The target was an MbcA/ParS/Xre antitoxin family protein from Burkholderiales.

Target sequence, possibly a single domain (residues unprefixed): MLNSRDPKKEQLAALRAEVVRMVAESGNPEGFDPDSWLQQWLSSPNPALGNRQPDSLLDSPDGFQDVLDVLRSMQSGAYR

Starting antibody Fv (heavy chain H:, light chain L:, each numbered sequentially): VH: DVQLQESGPSLVKPSQTLSLTCSVTGDPSSVVPLSWIRKFPGNRLEYMGYVNSDGNTDYNPSLKSRISITRDTSKNQYYLDLNSVTTEDTATYYCANGSFSYWGQGTLVTVSA VL: DIVLTQSPATLSVTPGNSVSLSCRASQSIFKFLHWYQQKSHESPRLLIKYASRLMSGIPSRFSGSGSGTDFTLSINSVETEDFGMYFCQQVASLPLTFGGGTKLEIK

Here is the predicted structure of the unmutated complex.
Amino acid sequence: MLNSRDPKKEQLAALRAEVVRMVAESGNPEGFDPDSWLQQWLSSPNPALGNRQPDSLLDSPDGFQDVLDVLRSMQSGAYR
Amino acid sequence: DVQLQESGPSLVKPSQTLSLTCSVTGDPSSVVPLSWIRKFPGNRLEYMGYVNSDGNTDYNPSLKSRISITRDTSKNQYYLDLNSVTTEDTATYYCANGSFSYWGQGTLVTVSA
Amino acid sequence: DIVLTQSPATLSVTPGNSVSLSCRASQSIFKFLHWYQQKSHESPRLLIKYASRLMSGIPSRFSGSGSGTDFTLSINSVETEDFGMYFCQQVASLPLTFGGGTKLEIK
Repeated sequence: MLNSRDPKKEQLAALRAEVVRMVAESGNPEGFDPDSWLQQWLSSPNPALGNRQPDSLLDSPDGFQDVLDVLRSMQSGAYR
Repeated sequence: DVQLQESGPSLVKPSQTLSLTCSVTGDPSSVVPLSWIRKFPGNRLEYMGYVNSDGNTDYNPSLKSRISITRDTSKNQYYLDLNSVTTEDTATYYCANGSFSYWGQGTLVTVSA
Repeated sequence: DIVLTQSPATLSVTPGNSVSLSCRASQSIFKFLHWYQQKSHESPRLLIKYASRLMSGIPSRFSGSGSGTDFTLSINSVETEDFGMYFCQQVASLPLTFGGGTKLEIK
């Protein structure tokens, strides 16, 4: 059912926006494809998430927050 | 809610295999990958390894030749086998979920002649 | 393996005073560090994820900071129930590793 994924669509859009923001703040956004990068990152097991795939965690608020924290932690110097 | 509980023998002789079970109650989908951790006398914690939902494992290299972590999805149970134990394997053994937000109560295993 | 060095090994404090516990990593782990409390005869209790995210149900007097290799757990106005062991854990790469712990005890 295509409509069963609407809440996940908002979370994916938020993650995409965060990736775009972090790359812009790193100073080298030219040629970067946030959709392609995010797709691959979301499907890759991550030790910081207990070796779970990030996309498997997006169905709950706590899981989404963990994914967002991990994503932001990769760019922890971006706010400096 | 998820609850984890370790069970198994409290005393094992040197050279034998230490075998423990982690029993999971509650939502089983929130447990995997399931990890084993041990705490030695003197308060040193050691990550031993995990098993994930598709049965793939990763083991601490310090234990790789001696450790096996397995699961029985129909029973919602996870198993630790540690071969050829010595007195240095005396520790409290814990299982924990993938986010480390749920831990079992721990079980003390003493390795002694 | 990534080594985590916690200091001091023991920290004596009068309740009401504030303390800071240090955890240093042998290489950058970004913010991929968790903090745990463990009291006698209990399992570890996750206090803080990812260096600074306080877990639900943990008192706000606990906080975490740091990134890279140098991390701090702070407890403002220590209470009697806070005494026990504190461990840091890195979750940046396998095998996951823990620090040696800091014992927080009454002065």

All structures and binding outcomes described here were computed, not measured.

## Round 1: L:F32L

What L:F32L did, basically, was boost predicted binding, making this variant the incumbent. In CDR-L1, leucine kept phenylalanine's contacts with target A48, V70 and S73, while L:F30 gained S73 and L:L94 gained P47. The smaller hydrophobic side chain may have let its neighbours settle closer.

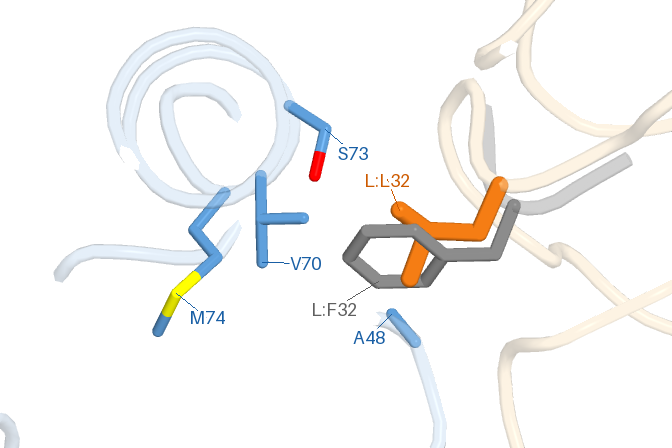
L:F32L beside A48, V70, S73 and M74, with the old side chain gray, the new one orange and target residues blue. The close-ups each come from a single predicted structure, whose polar contacts are dashed; the text follows the consensus of the predictions, so the two can differ.

## Round 2: L:R53L

L:R53L was a large predicted loss for binding. This CDR-L2 arginine had formed salt bridges with D66 and D69 on a target helix and a hydrogen bond to the Q65 backbone. Leucine merely rested against D69, and L:L32 lost A48 and V70. New contacts, including a salt bridge from framework residue L:K49 to D69, evidently could not compensate.

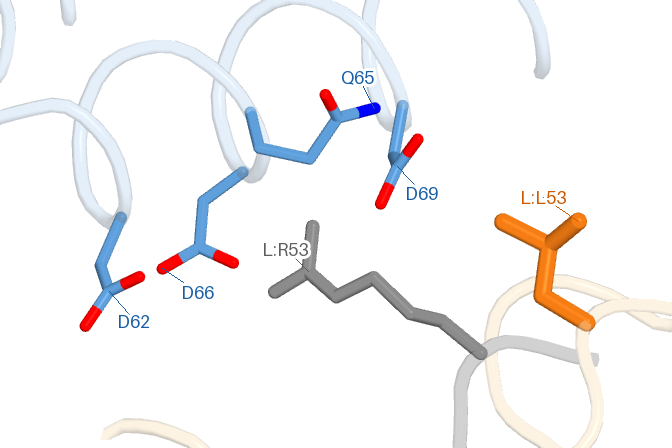
L:R53L with target D62, Q65, D66 and D69.

## Round 3: L:F30Y and L:Y50L

The variant carrying L:F30Y and L:Y50L was predicted to lose affinity. In CDR-L1, residue L:30 traded S73 for M74 and A78. In CDR-L2, leucine retained D69 and V70 but gave up tyrosine's contacts with A48 and D66, including its hydrogen bond to the A48 backbone. L:R53 also lost its bond to Q65. The missing hydrogen bonds were a plausible cause, but neither edit was tested alone.

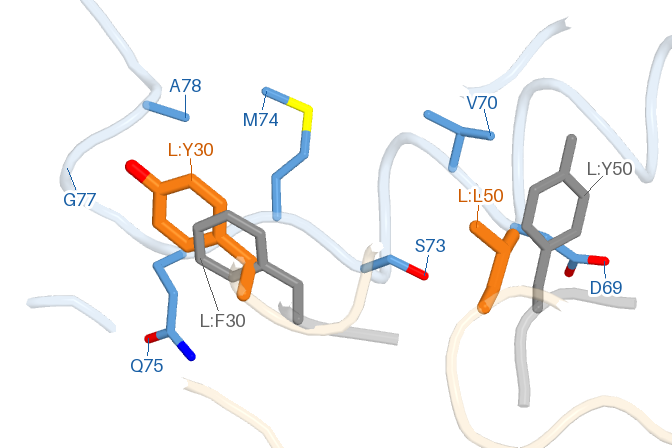
L:F30Y and L:Y50L with target D69, V70, S73, M74 and A78.

## Round 4: H:V32D

H:V32D left predicted binding about where it was, and the incumbent stayed. Valine and aspartate alike only grazed R52 from CDR-H1. An acid might have paired with that arginine, but no salt bridge appeared.

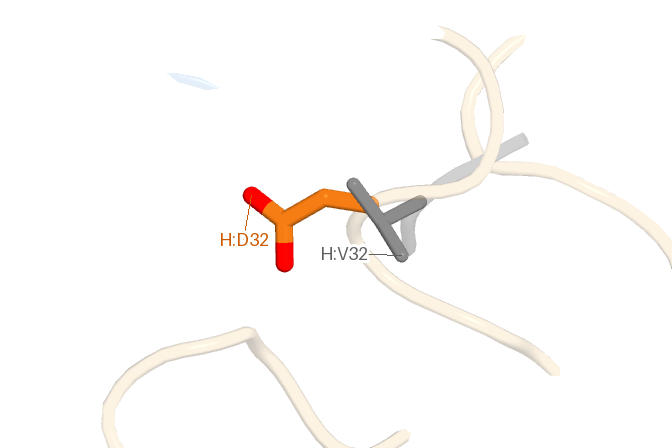
H:V32D, with no target residue close enough to draw.

## Round 5: L:F30T

L:F30T was a gain for predicted binding and joined L:F32L in the incumbent. Threonine touched S73, as phenylalanine had. A small polar side chain may have suited this serine better than a large ring did, although the contacts themselves did not explain the gain.

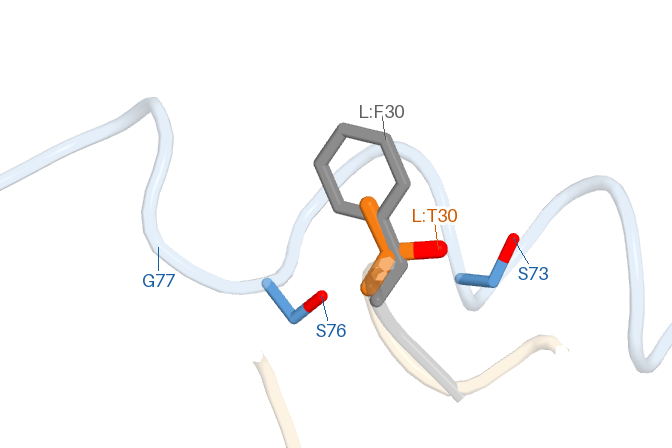
L:F30T with target S73, S76 and G77.

## Round 6: L:R53G

The L:R53G variant was predicted to lose much affinity. Arginine had lain against Q65, D66 and D69, bonding to the backbone of the first and pairing with the acids. Glycine made no lasting contact. Together with the leucine result, this suggested that the site needed arginine's reach, charge and hydrogen bonding.

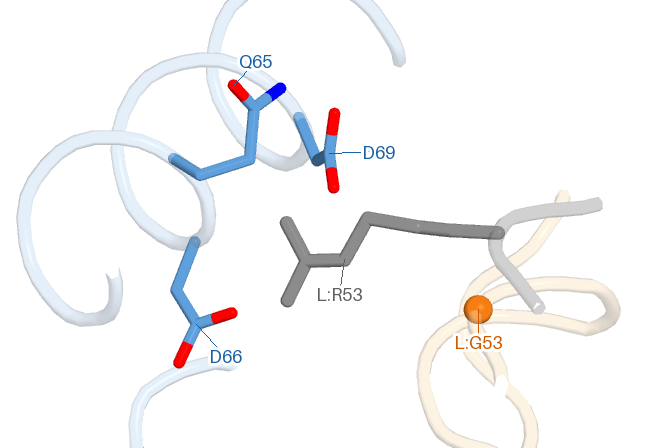
L:R53G with target Q65, D66 and D69.

## Round 7: L:A92K

L:A92K made essentially no difference to predicted binding and was set aside. From CDR-L3, alanine had only brushed P47, and lysine did the same, finding no partner for its charge.

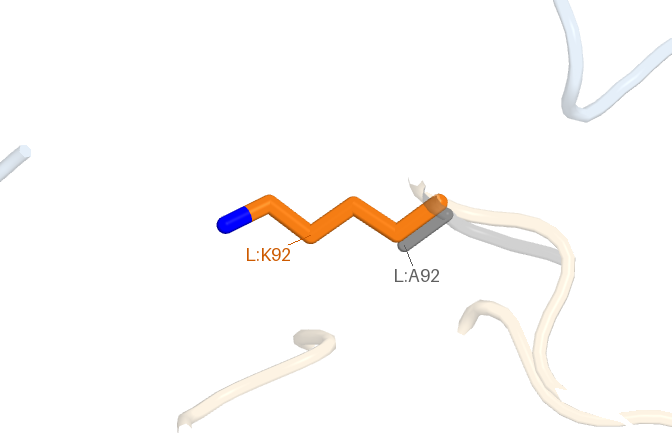
L:A92K, with no target residue near enough to show.

## Round 8: H:P33V

H:P33V was binding-neutral in the prediction, so the incumbent stood. The CDR-H1 proline had rested against G50 and R52 in a target loop. Valine kept only R52, which neighbouring H:V32 now also engaged. One small nonpolar contact seemed to have replaced another.

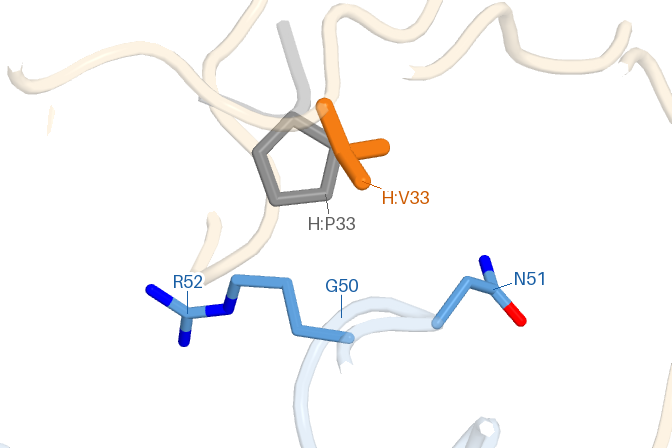
H:P33V with target G50, N51 and R52.

## Round 9: L:L32F

The L:L32F variant was predicted to lose affinity. The restored phenylalanine met A48, V70 and S73 just as leucine had, but L:T30 lost S73. This mirrored the first round and supported the idea that a ring here kept its neighbour off the helix.

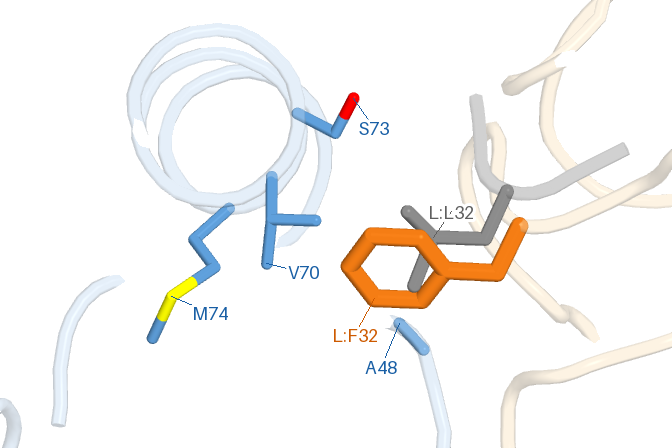
L:L32F with target A48, V70, S73 and M74.

## Round 10: H:P33Y and L:L32T

What H:P33Y and L:L32T did together was sharply reduce predicted binding. Proline had touched G50 and R52, and leucine A48, V70 and S73, but the variant could not be placed reliably on the target. Tyrosine may have crowded the loop, or threonine may have offered too little hydrophobic surface; the effects could not be separated.

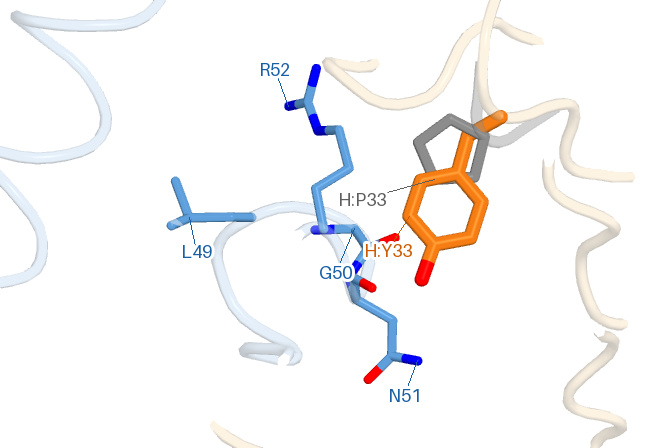
H:P33Y, with the variant laid onto the earlier design's pose, beside target L49, G50, N51 and R52.

## Round 11: H:P33V and L:A92K

Combining H:P33V and L:A92K was a predicted gain for binding, and both entered the incumbent. Valine exchanged proline's G50 and R52 contacts for N51, while H:V32 took up R52. Lysine still only skimmed P47. Each edit had been neutral alone on the same incumbent, so the gain belonged to the pair, and the contacts did not reveal what lysine contributed.

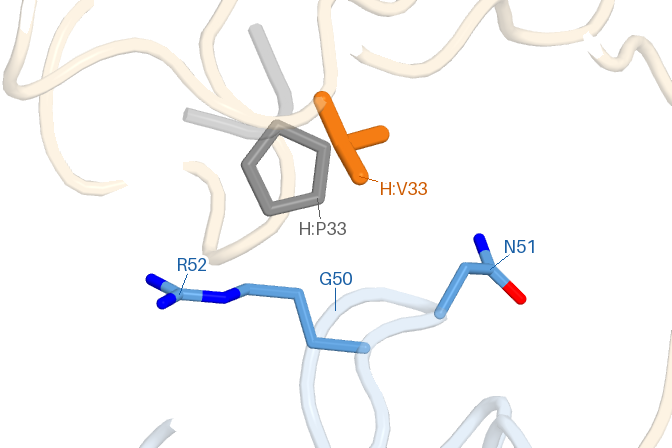
H:P33V with target G50, N51 and R52.

## Round 12: H:Y50F

The H:Y50F variant was expected to keep the incumbent's affinity and was not adopted. Both rings lay against N51 from CDR-H2. Tyrosine's hydrogen bond to N51 in the starting design was already absent from the incumbent, which probably made the hydroxyl dispensable.

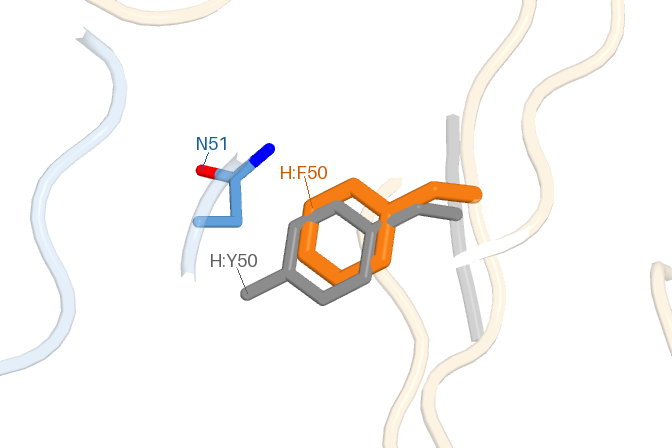
H:Y50F with target N51.

## Round 13: L:V91W

L:V91W cut predicted binding severely. In CDR-L3, tryptophan preserved valine's contact and backbone-to-backbone hydrogen bond with A48, and also reached L49 and G50. However, the binder shifted, separating H:V32 from R52, L:T30 from S73 and L:L32 from V70. The bulky ring apparently won local contact at the expense of the wider fit.

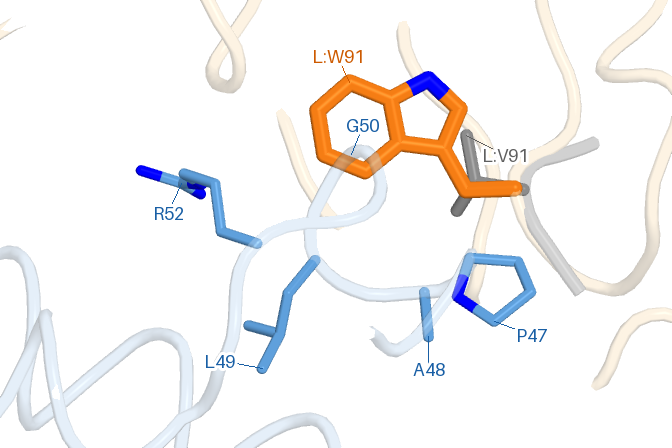
L:V91W with target P47, A48, L49, G50 and R52.

## Round 14: L:R53G

L:R53G, applied to the newer incumbent, was again a large predicted loss. The salt bridges to D66 and D69 and the hydrogen bond to Q65 vanished, glycine held no stable contact, and L:L32 lost V70. The intervening edits had evidently not relieved the dependence on arginine.

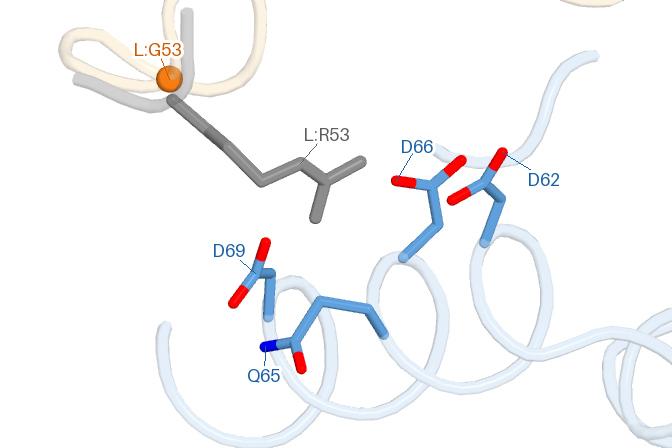
L:R53G with target D62, Q65, D66 and D69.

## Round 15: L:S93K

The L:S93K variant was predicted to match the incumbent, which stayed in place. Like serine, lysine scarcely reached P47 from CDR-L3 and found no acidic partner. L:R53 lay less closely against D66 but kept its salt bridge.

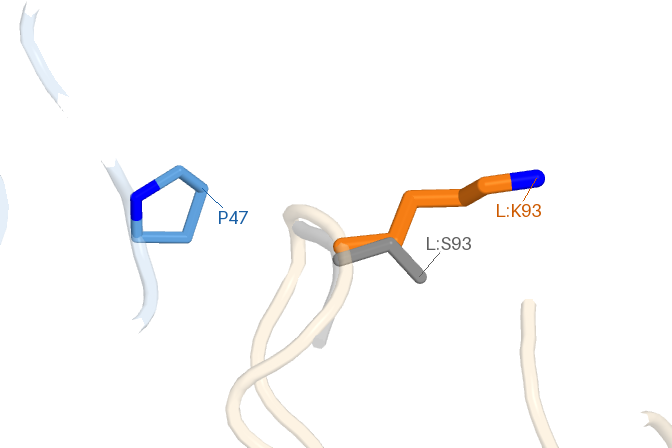
L:S93K with target P47.

## Round 16: L:L96F

What L:L96F did was greatly weaken predicted binding. This CDR-L3 leucine had hardly met P47, whereas phenylalanine pressed against it. Meanwhile L:V91 lost its backbone hydrogen bond to A48, L:Y50 its close fit with A48, and L:L32 its contact with V70. The ring probably wedged the target loop away from its more valuable partners.

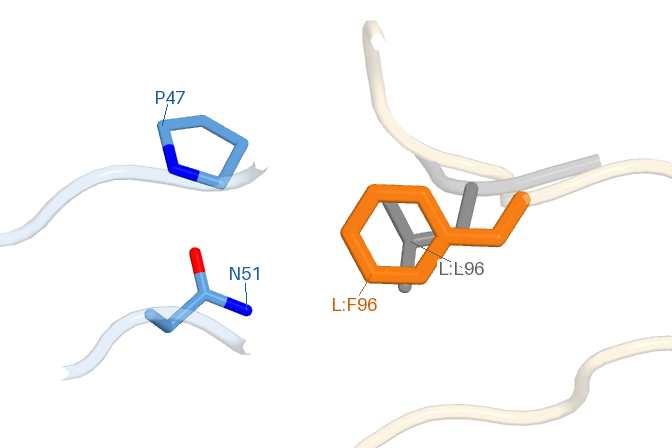
L:L96F with target P47 and N51.

## Round 17: L:S93V

L:S93V was binding-neutral by prediction and was not kept. Serine's marginal touch on P47 gave way to no persistent contact. With serine, lysine and valine faring alike, this position appeared to lie outside the working interface.

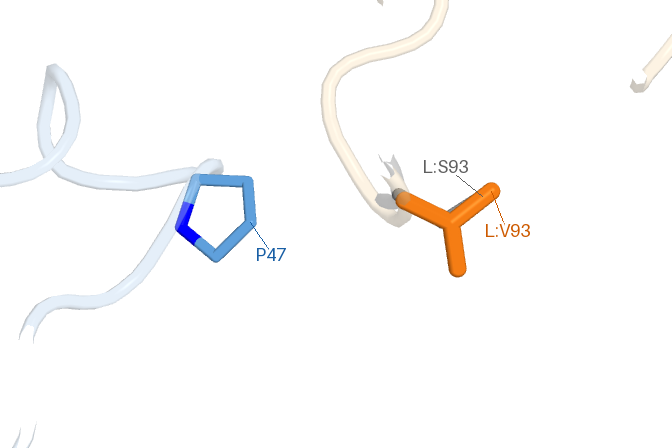
L:S93V with target P47.

## Round 18: L:L94M

The L:L94M variant was predicted to lose affinity. Methionine kept leucine's contact with P47 from CDR-L3. H:V33 gained R52 and L:K49 lay closer against D66, but H:V32 lost R52 and L:Y50 its close fit with A48. Branched leucine may have seated the loop better than flexible methionine.

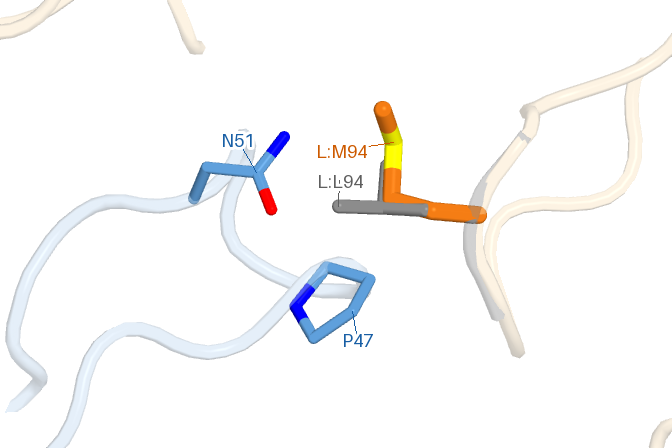
L:L94M with target P47 and N51.

## What the predictions favored

The best design was the incumbent from round 11, carrying H:P33V, L:F30T, L:F32L and L:A92K. Its modelled interface was confident, and its predicted binding far exceeded that of the start.

Final sequence: VH: DVQLQESGPSLVKPSQTLSLTCSVTGDPSSVVVLSWIRKFPGNRLEYMGYVNSDGNTDYNPSLKSRISITRDTSKNQYYLDLNSVTTEDTATYYCANGSFSYWGQGTLVTVSA VL: DIVLTQSPATLSVTPGNSVSLSCRASQSITKLLHWYQQKSHESPRLLIKYASRLMSGIPSRFSGSGSGTDFTLSINSVETEDFGMYFCQQVKSLPLTFGGGTKLEIK

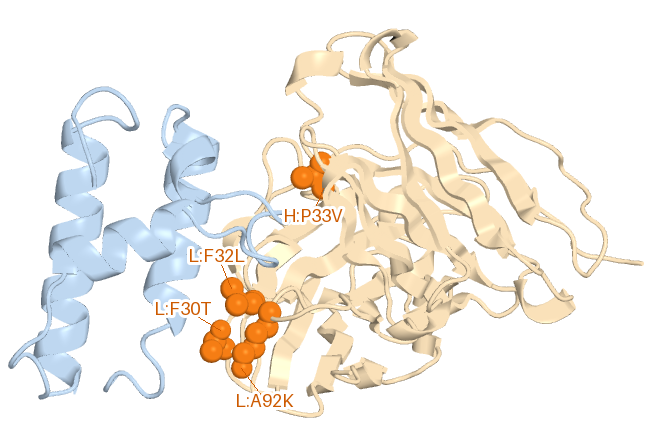
The final complex, target pale blue and binder pale orange, with side chains that differ from the start as orange spheres.

On the target helix, the predictions favored positive charge facing D66 and D69, above all from L:R53, with L:K49 also pairing with D66. L:Y50 spanned helix and loop and hydrogen-bonded to A48, though its value was never isolated. Leucine suited L:32 better than phenylalanine against A48, V70 and S73, and small, polar threonine suited L:30 beside S73.

Along the loop from P47 to R52, the predictions favored modest hydrophobic side chains: L:V91, with its backbone bond to A48, and leucines at L:94 and L:96. An aromatic ring at H:50 sufficed against N51, while valine at H:33 helped only alongside lysine at L:92. H:32 and L:93 tolerated the substitutions tried.

The changes to avoid were removing the L:53 arginine, putting methionine at L:94, and placing aromatic rings at L:32, L:91 or L:96, where extra bulk cost predicted contacts elsewhere.